# Swaps in a nanobody against a sensor histidine kinase

The target is a sensor histidine kinase from Streptomyces, possibly a single domain of it.

Target sequence: MDGGRVRGHAAVPVELDLRLPSERVPERLEVAAYYVTSECLTNAAKHAHARVVQVAARVRDDVLELTVRDDGVGGADPGRGSGLIGLIDRVEAIGGKLAVGSPPGEGTTVDVRLPLAGSSPGL

Starting nanobody, numbered sequentially along the chain: EVQLVESGGGVVQPGGSLRLSCVASRIDVSDSIMAWYRQTPGNQRDWLATISSVGVTFYADSVKGRFTVSRDNAKNTVYLQMNSLRPEDTALYYCRDLVRDYWGQGTLVTVSS

In silico complex, binder last:
Amino acid sequence: MDGGRVRGHAAVPVELDLRLPSERVPERLEVAAYYVTSECLTNAAKHAHARVVQVAARVRDDVLELTVRDDGVGGADPGRGSGLIGLIDRVEAIGGKLAVGSPPGEGTTVDVRLPLAGSSPGL
Amino acid sequence: EVQLVESGGGVVQPGGSLRLSCVASRIDVSDSIMAWYRQTPGNQRDWLATISSVGVTFYADSVKGRFTVSRDNAKNTVYLQMNSLRPEDTALYYCRDLVRDYWGQGTLVTVSS
């Protein structure tokens, strides 16, 4: 993937670091990871005034790990209508965990962990 | 009770190094986003570095290239390696769990000749 080129009000550049196995990641987890990433990109572009977004994903110890960080204004709070409540609910519904760190002036970091095994007991 | 306990502060000469530790109890920091801050006399706490639950790191410009944040989840610990220390790095250093909003009590670093 070519790193994005910065253009005036063009798309925010996205840097990708994807270390996923060639083995199947369950489709439900891939869809969840895509959804989280898409919402974070939208928030970075529309609300954070970020200049870059970093996306890292890998599988480690049977957990799909995803981090999305922007260098925007920060200050996002999952308890306030930032869309993060919906993301938390969606991730937890499939047995995962989502965390947000968003100190003002320091950008926003969203971490997601989705267990690969045993993710179906309450589907 | 949840505690974050910093250690490793002390007095060091300019150009020296220190490694700070932040040990957590009663919470598992492996699923959290952890950060380091410092407070210089007469100023607000300044953010220095953040480490995500999966080990992705971010730094303030003032410390980039000199400070390194890391974690050891088996020990429930986050570290701040501080190299090339300067007198202006003299401050009280705090760790913080950004997800649960817990602060440590701080450890004092003094850089003086």

All structures and binding effects here are computed rather than measured, and they may be mistaken.

## I33S

In the binder's CDR1 loop, Ile33 rests against target Ala99, Thr109 and Asp111. Does serine here tend to improve or spoil binding?

It is predicted to spoil it badly. No reliable binding pose emerges, probably because a small polar side chain cannot cover the surface that isoleucine buries.

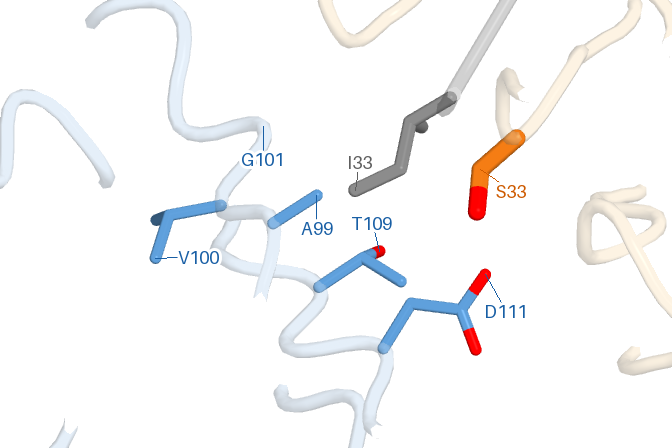
I33S beside target Ala99, Thr109 and Asp111, with the old side chain gray, the new one orange and target residues blue. The close-ups each come from a single predicted structure, whose polar contacts are dashed; the text follows the consensus of the predictions, so the two can differ.

## I33L

Leucine, an isomer, replaces binder Ile33 against target Ala99, Thr109 and Asp111. Would you agree that this variant binds better than the reference, the best design so far?

No, it is predicted to bind worse, and its placement is uncertain. Leucine branches farther from the backbone, so shape seems to matter alongside hydrophobicity.

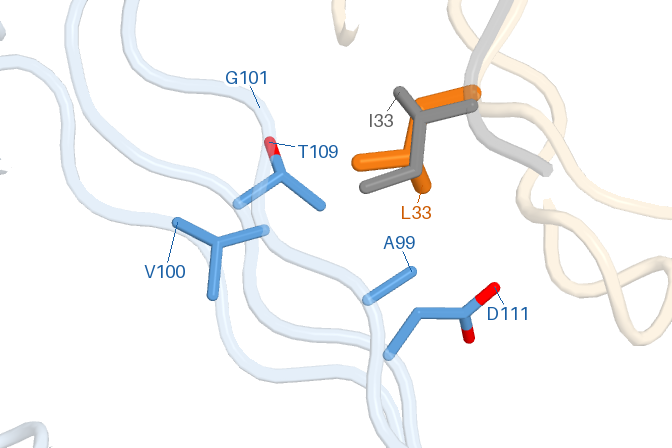
I33L beside target Ala99, Thr109 and Asp111.

## I33V

Valine shortens binder Ile33 by one carbon where it meets target Ala99, Thr109 and Asp111. Can you order this variant without worrying about losing binding?

No, binding is expected to drop. The complex is poorly defined, which suggests that isoleucine's length counts as well as its branching. The starting design remains the reference.

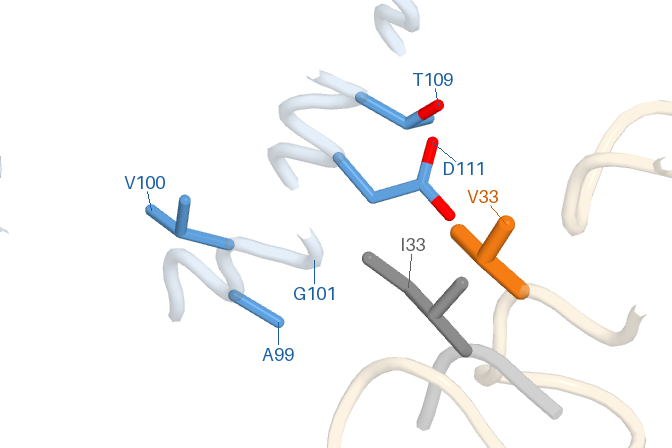
I33V beside target Ala99, Thr109 and Asp111.

## S53G + F58Y

In CDR2, binder Ser53 hydrogen-bonds to target Asp111 through both backbone and side chain, while binder Phe58 lies against target Gln54 and Arg69. Does this pair help or harm binding?

It is predicted to help, and the variant becomes the reference. Gly53 keeps the backbone bond, and Tyr58 adds contact with target Thr67. Binder Asp31 gains a salt bridge to target Arg113, which binder Val54 now touches, and binder Ser52 hydrogen-bonds to target Asp111. Glycine may let the loop settle closer, but neither swap can be credited alone.

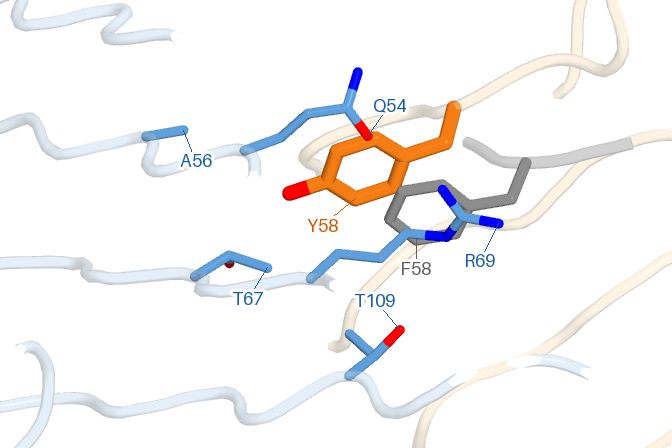
F58Y beside target Gln54, Thr67 and Arg69.

## G53Y + V54M

Binder Gly53 makes a backbone hydrogen bond to target Asp111. Binder Val54 bonds likewise to target Arg58 and Arg60 and touches Glu65, Asp111 and Arg113. Is it fair to claim that tyrosine and methionine make a better binder?

No, modelled binding is far worse, with no convincing pose. Tyrosine may crowd the spot that glycine occupies, though methionine could share the blame.

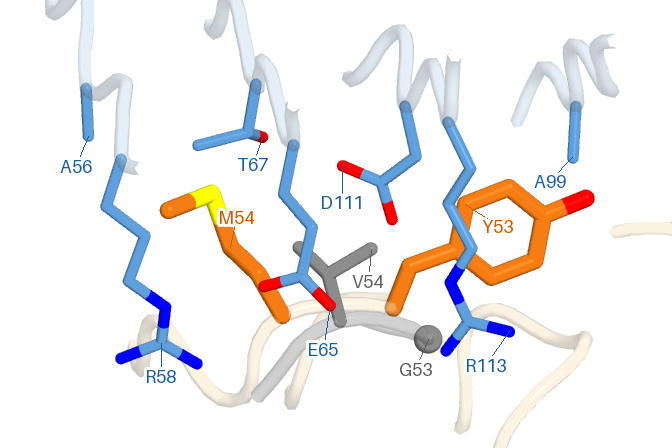
G53Y + V54M beside target Arg58, Glu65, Asp111 and Arg113.

## Y58K

Binder Tyr58 lies across target Gln54, Thr67 and Arg69. Can lysine take its place without a loss of binding?

No, predicted binding falls sharply, and the binder cannot be placed reliably. Lysine removes a flat packing surface and probably brings a positive charge near target Arg69.

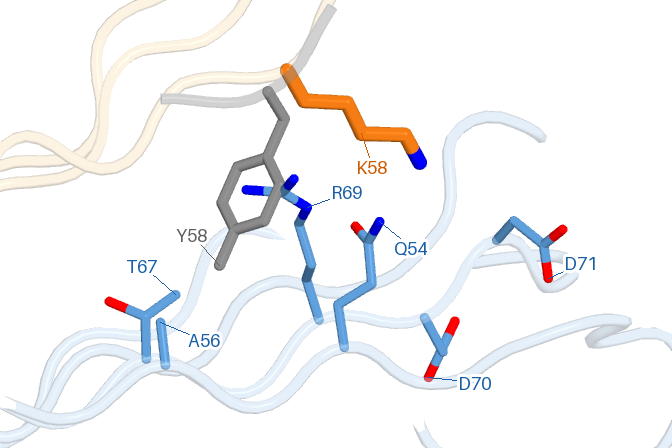
Y58K beside target Gln54, Thr67 and Arg69.

## I33L alongside Gly53 and Tyr58

In the current reference, binder Ile33 touches target Val100, Thr109 and Asp111. Does leucine improve or spoil binding in this setting?

It spoils predicted binding severely. Leu33 still reaches target Val100 and Thr109 but loses Asp111, again suggesting that its branching fits this patch less well.

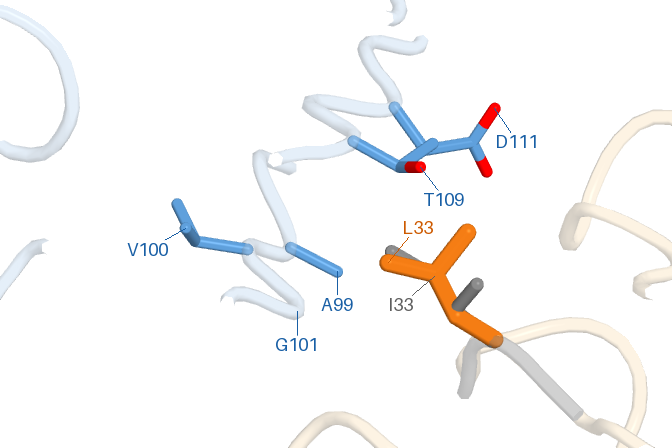
I33L beside target Val100, Thr109 and Asp111.

## Y58M

Flexible, uncharged methionine replaces binder Tyr58 against target Gln54, Thr67 and Arg69. Do you agree or disagree that this variant beats the reference?

Disagree, as it is computed to bind worse. Met58 touches the same residues, but binder Tyr37 stops packing against target Glu106. New contacts from binder Ile33, Ser52 and Gly55 to target Ala99, Asp111 and Arg58, respectively, do not compensate. A rigid ring may support the interface better than a flexible chain.

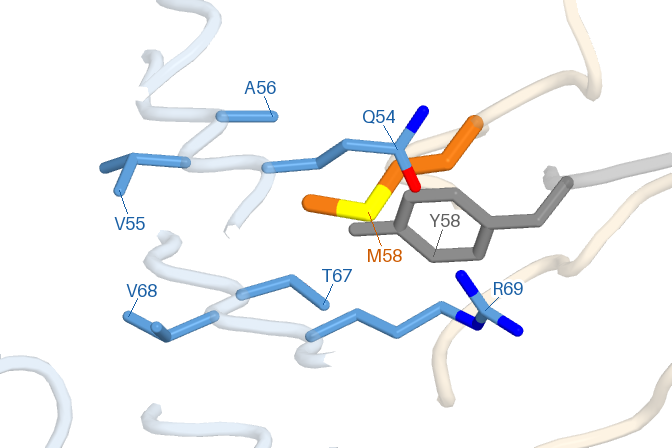
Y58M beside target Gln54, Thr67 and Arg69.

## V99D

In CDR3, binder Val99 only grazes target Ala99, Val100 and Gly101. Is aspartate a safe swap for binding?

No, a large drop is predicted, and no dependable pose remains. Losing such light contacts hardly explains this. The likelier cost is stripping water from a charge beside a nonpolar patch.

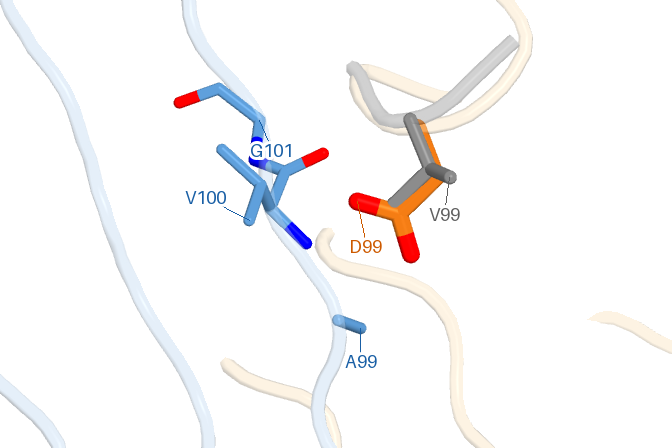
V99D laid onto the reference pose, beside target Ala99, Val100 and Gly101.

## G53P

The backbone of binder Gly53 hydrogen-bonds to target Asp111. Does proline tend to strengthen or weaken binding?

It greatly weakens modelled binding and leaves the pose unresolved. Proline restricts backbone angles and lacks an amide hydrogen, either of which could disrupt that bond.

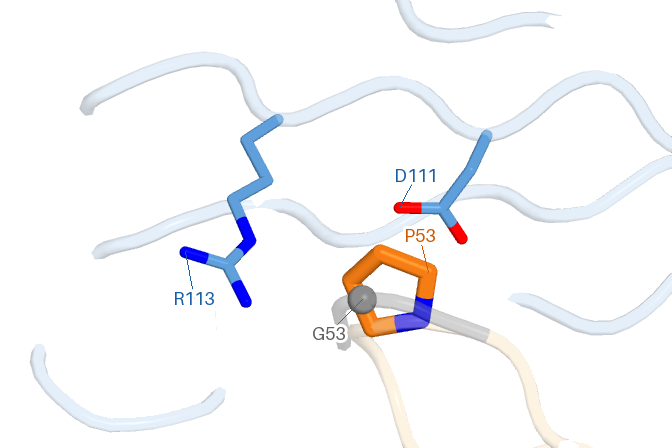
G53P beside target Asp111 and Arg113.

## S30V

Binder Ser30, in CDR1, makes a backbone hydrogen bond to target Arg113. Would you accept the claim that valine makes a better binder?

No, predicted binding is about equal, so the reference keeps serine. Val30 merely brushes target Arg113, while binder Ile33 regains contact with target Ala99. The loss and gain may cancel.

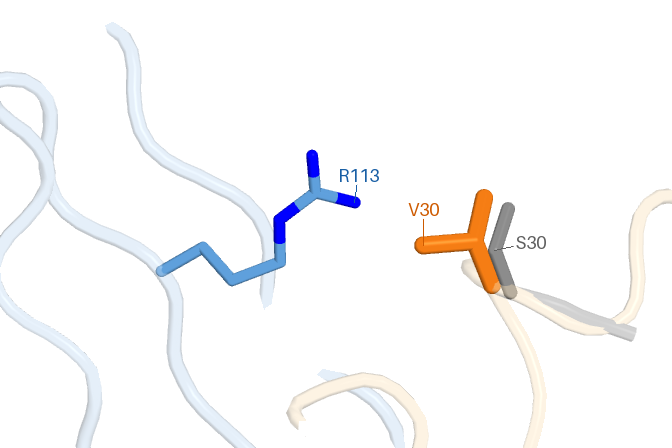
S30V beside target Arg113.

## G53N + V54Y

Binder Gly53 bonds to target Asp111, while binder Val54 contacts target Arg58, Arg60, Glu65, Asp111 and Arg113. Can you switch to asparagine and tyrosine and count on keeping binding?

No, binding is expected to fall steeply, and the arrangement becomes uncertain. The swaps are not separated, but losing glycine is again a plausible cause.

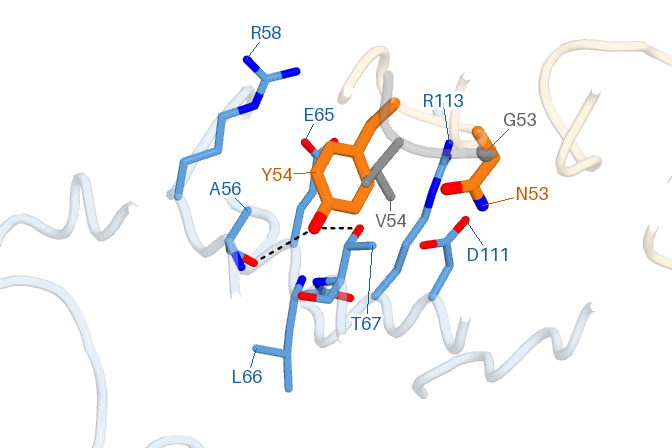
G53N + V54Y beside target Arg58, Glu65, Asp111 and Arg113.

## G53R

Arginine replaces binder Gly53, whose backbone bonds to the acidic target Asp111. Does this improve or spoil binding?

It is predicted to spoil it badly, with no trustworthy pose. Although arginine can pair with aspartate, there may be too little room, and target Arg113 could repel it.

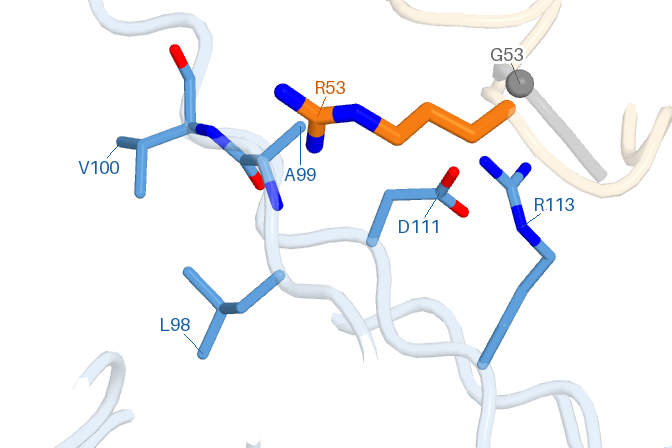
G53R laid onto the reference pose, beside target Ala99, Asp111 and Arg113.

## S52K + Y58P

Binder Ser52 hydrogen-bonds to target Thr67 and Asp111, and binder Tyr58 covers target Gln54, Thr67 and Arg69. Would you agree that lysine and proline outperform them?

No, computed binding is far worse, and no clear pose emerges. Lysine may be too long, while proline removes the aromatic ring and may distort the backbone. Either could be responsible.

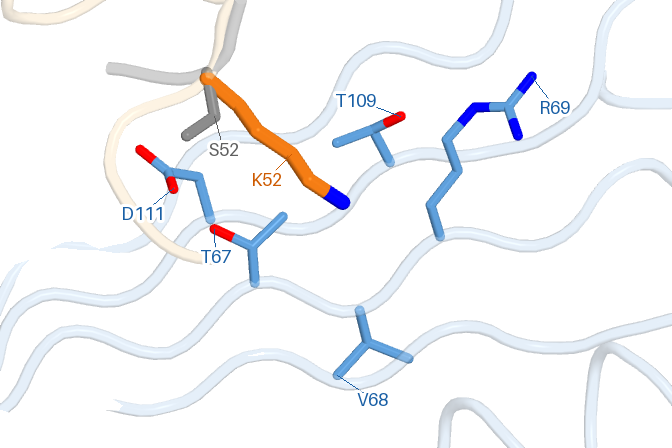
S52K laid onto the reference pose, beside target Thr67, Arg69 and Asp111.

## S52H

Binder Ser52 offers its hydroxyl to target Thr67 and Asp111. Can histidine, which also forms hydrogen bonds, go in without risking binding?

No, predicted binding drops heavily, and the contacts cannot be assigned with confidence. The space between these target residues probably suits a hydroxyl but not a ring.

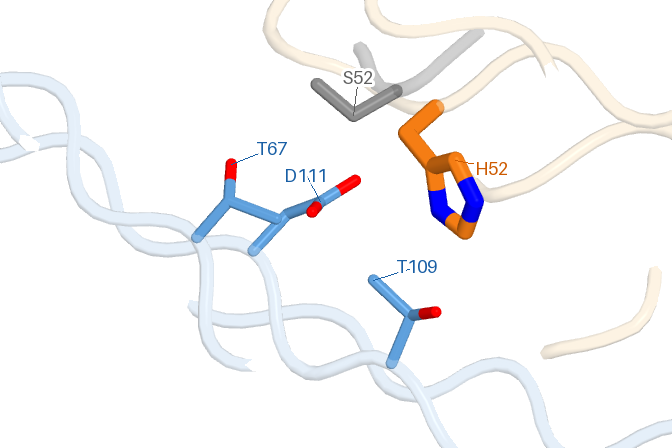
S52H beside target Thr67, Thr109 and Asp111.

## V54W

Binder Val54 touches target Glu65, Asp111 and Arg113, with backbone bonds to Arg58 and Arg60. Does tryptophan help or hurt binding?

It is predicted to help, and this variant becomes the reference. Trp54 spreads over target Ala56, Ala57, Arg58, Glu65, Leu66 and Thr67. It keeps the backbone bond to Arg58 and hydrogen-bonds to Thr67 and Asp111, while binder Ser52 loses its bonds to both. The broad indole ring likely pays off by covering more of the target's strands.

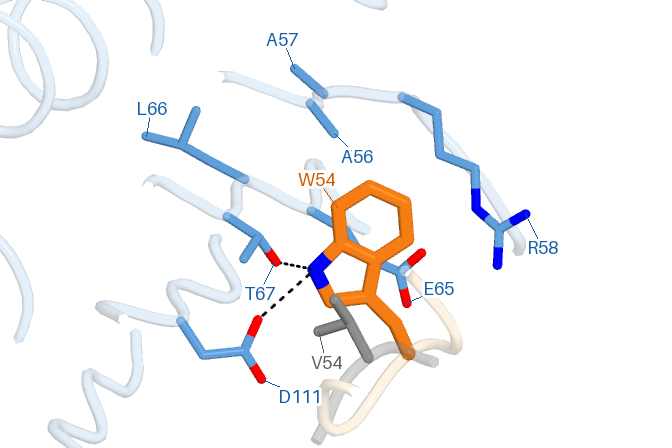
V54W beside target Ala56, Arg58, Glu65, Thr67 and Asp111.

## L98S

Binder Leu98, in CDR3, leans on target Pro103. Do you agree or disagree that serine makes a better binder?

Agree, as predicted binding is far better, and the swap is kept. Ser98 still touches Pro103 and adds a hydrogen bond to target Glu106. Binder Trp47 gains contact with Glu106, although binder Arg96 loses its salt bridge there. Binder Ser52 recovers its bond to target Thr67, and binder Arg71 no longer sits close to the like-charged target Arg60. A small hydroxyl probably suits this acidic loop and lets the binder seat better.

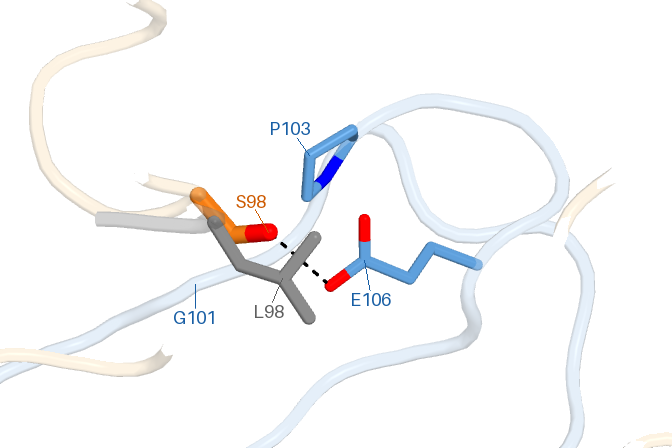
L98S beside target Gly101, Pro103 and Glu106.

## What this target wants from a binder

The best design overall carries S53G + F58Y + V54W + L98S. It has a confidently modelled interface and is predicted to bind far better than the start.

Final sequence: EVQLVESGGGVVQPGGSLRLSCVASRIDVSDSIMAWYRQTPGNQRDWLATISGWGVTYYADSVKGRFTVSRDNAKNTVYLQMNSLRPEDTALYYCRDSVRDYWGQGTLVTVSS

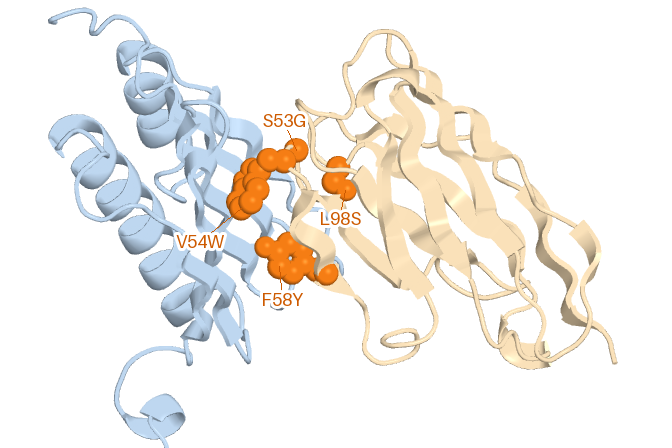
The final complex, with the target pale blue, the binder pale orange and side chains that differ from the start as orange spheres.

The predictions favor a CDR2 that pairs small residues with aromatic ones against the target's strands. Binder Ser52 and Gly53 hydrogen-bond to target Thr67 and Asp111, respectively. Binder Trp54 spans two strands, and binder Tyr58 covers target Gln54, Thr67 and Arg69.

In CDR1, they favor isoleucine at position 33, against target Ala99, Val100, Thr109 and Asp111. Binder Asp31 pairs with target Arg113, while position 30 accepts serine or valine. In CDR3, they favor small, polar Ser98, which joins framework residues Tyr37 and Trp47 around target Glu106.

The predictions argue against bulk at binder position 52, large residues or proline at 53, losing the aromatic ring at 58, shortening or reshaping Ile33, and placing a negative charge at 99.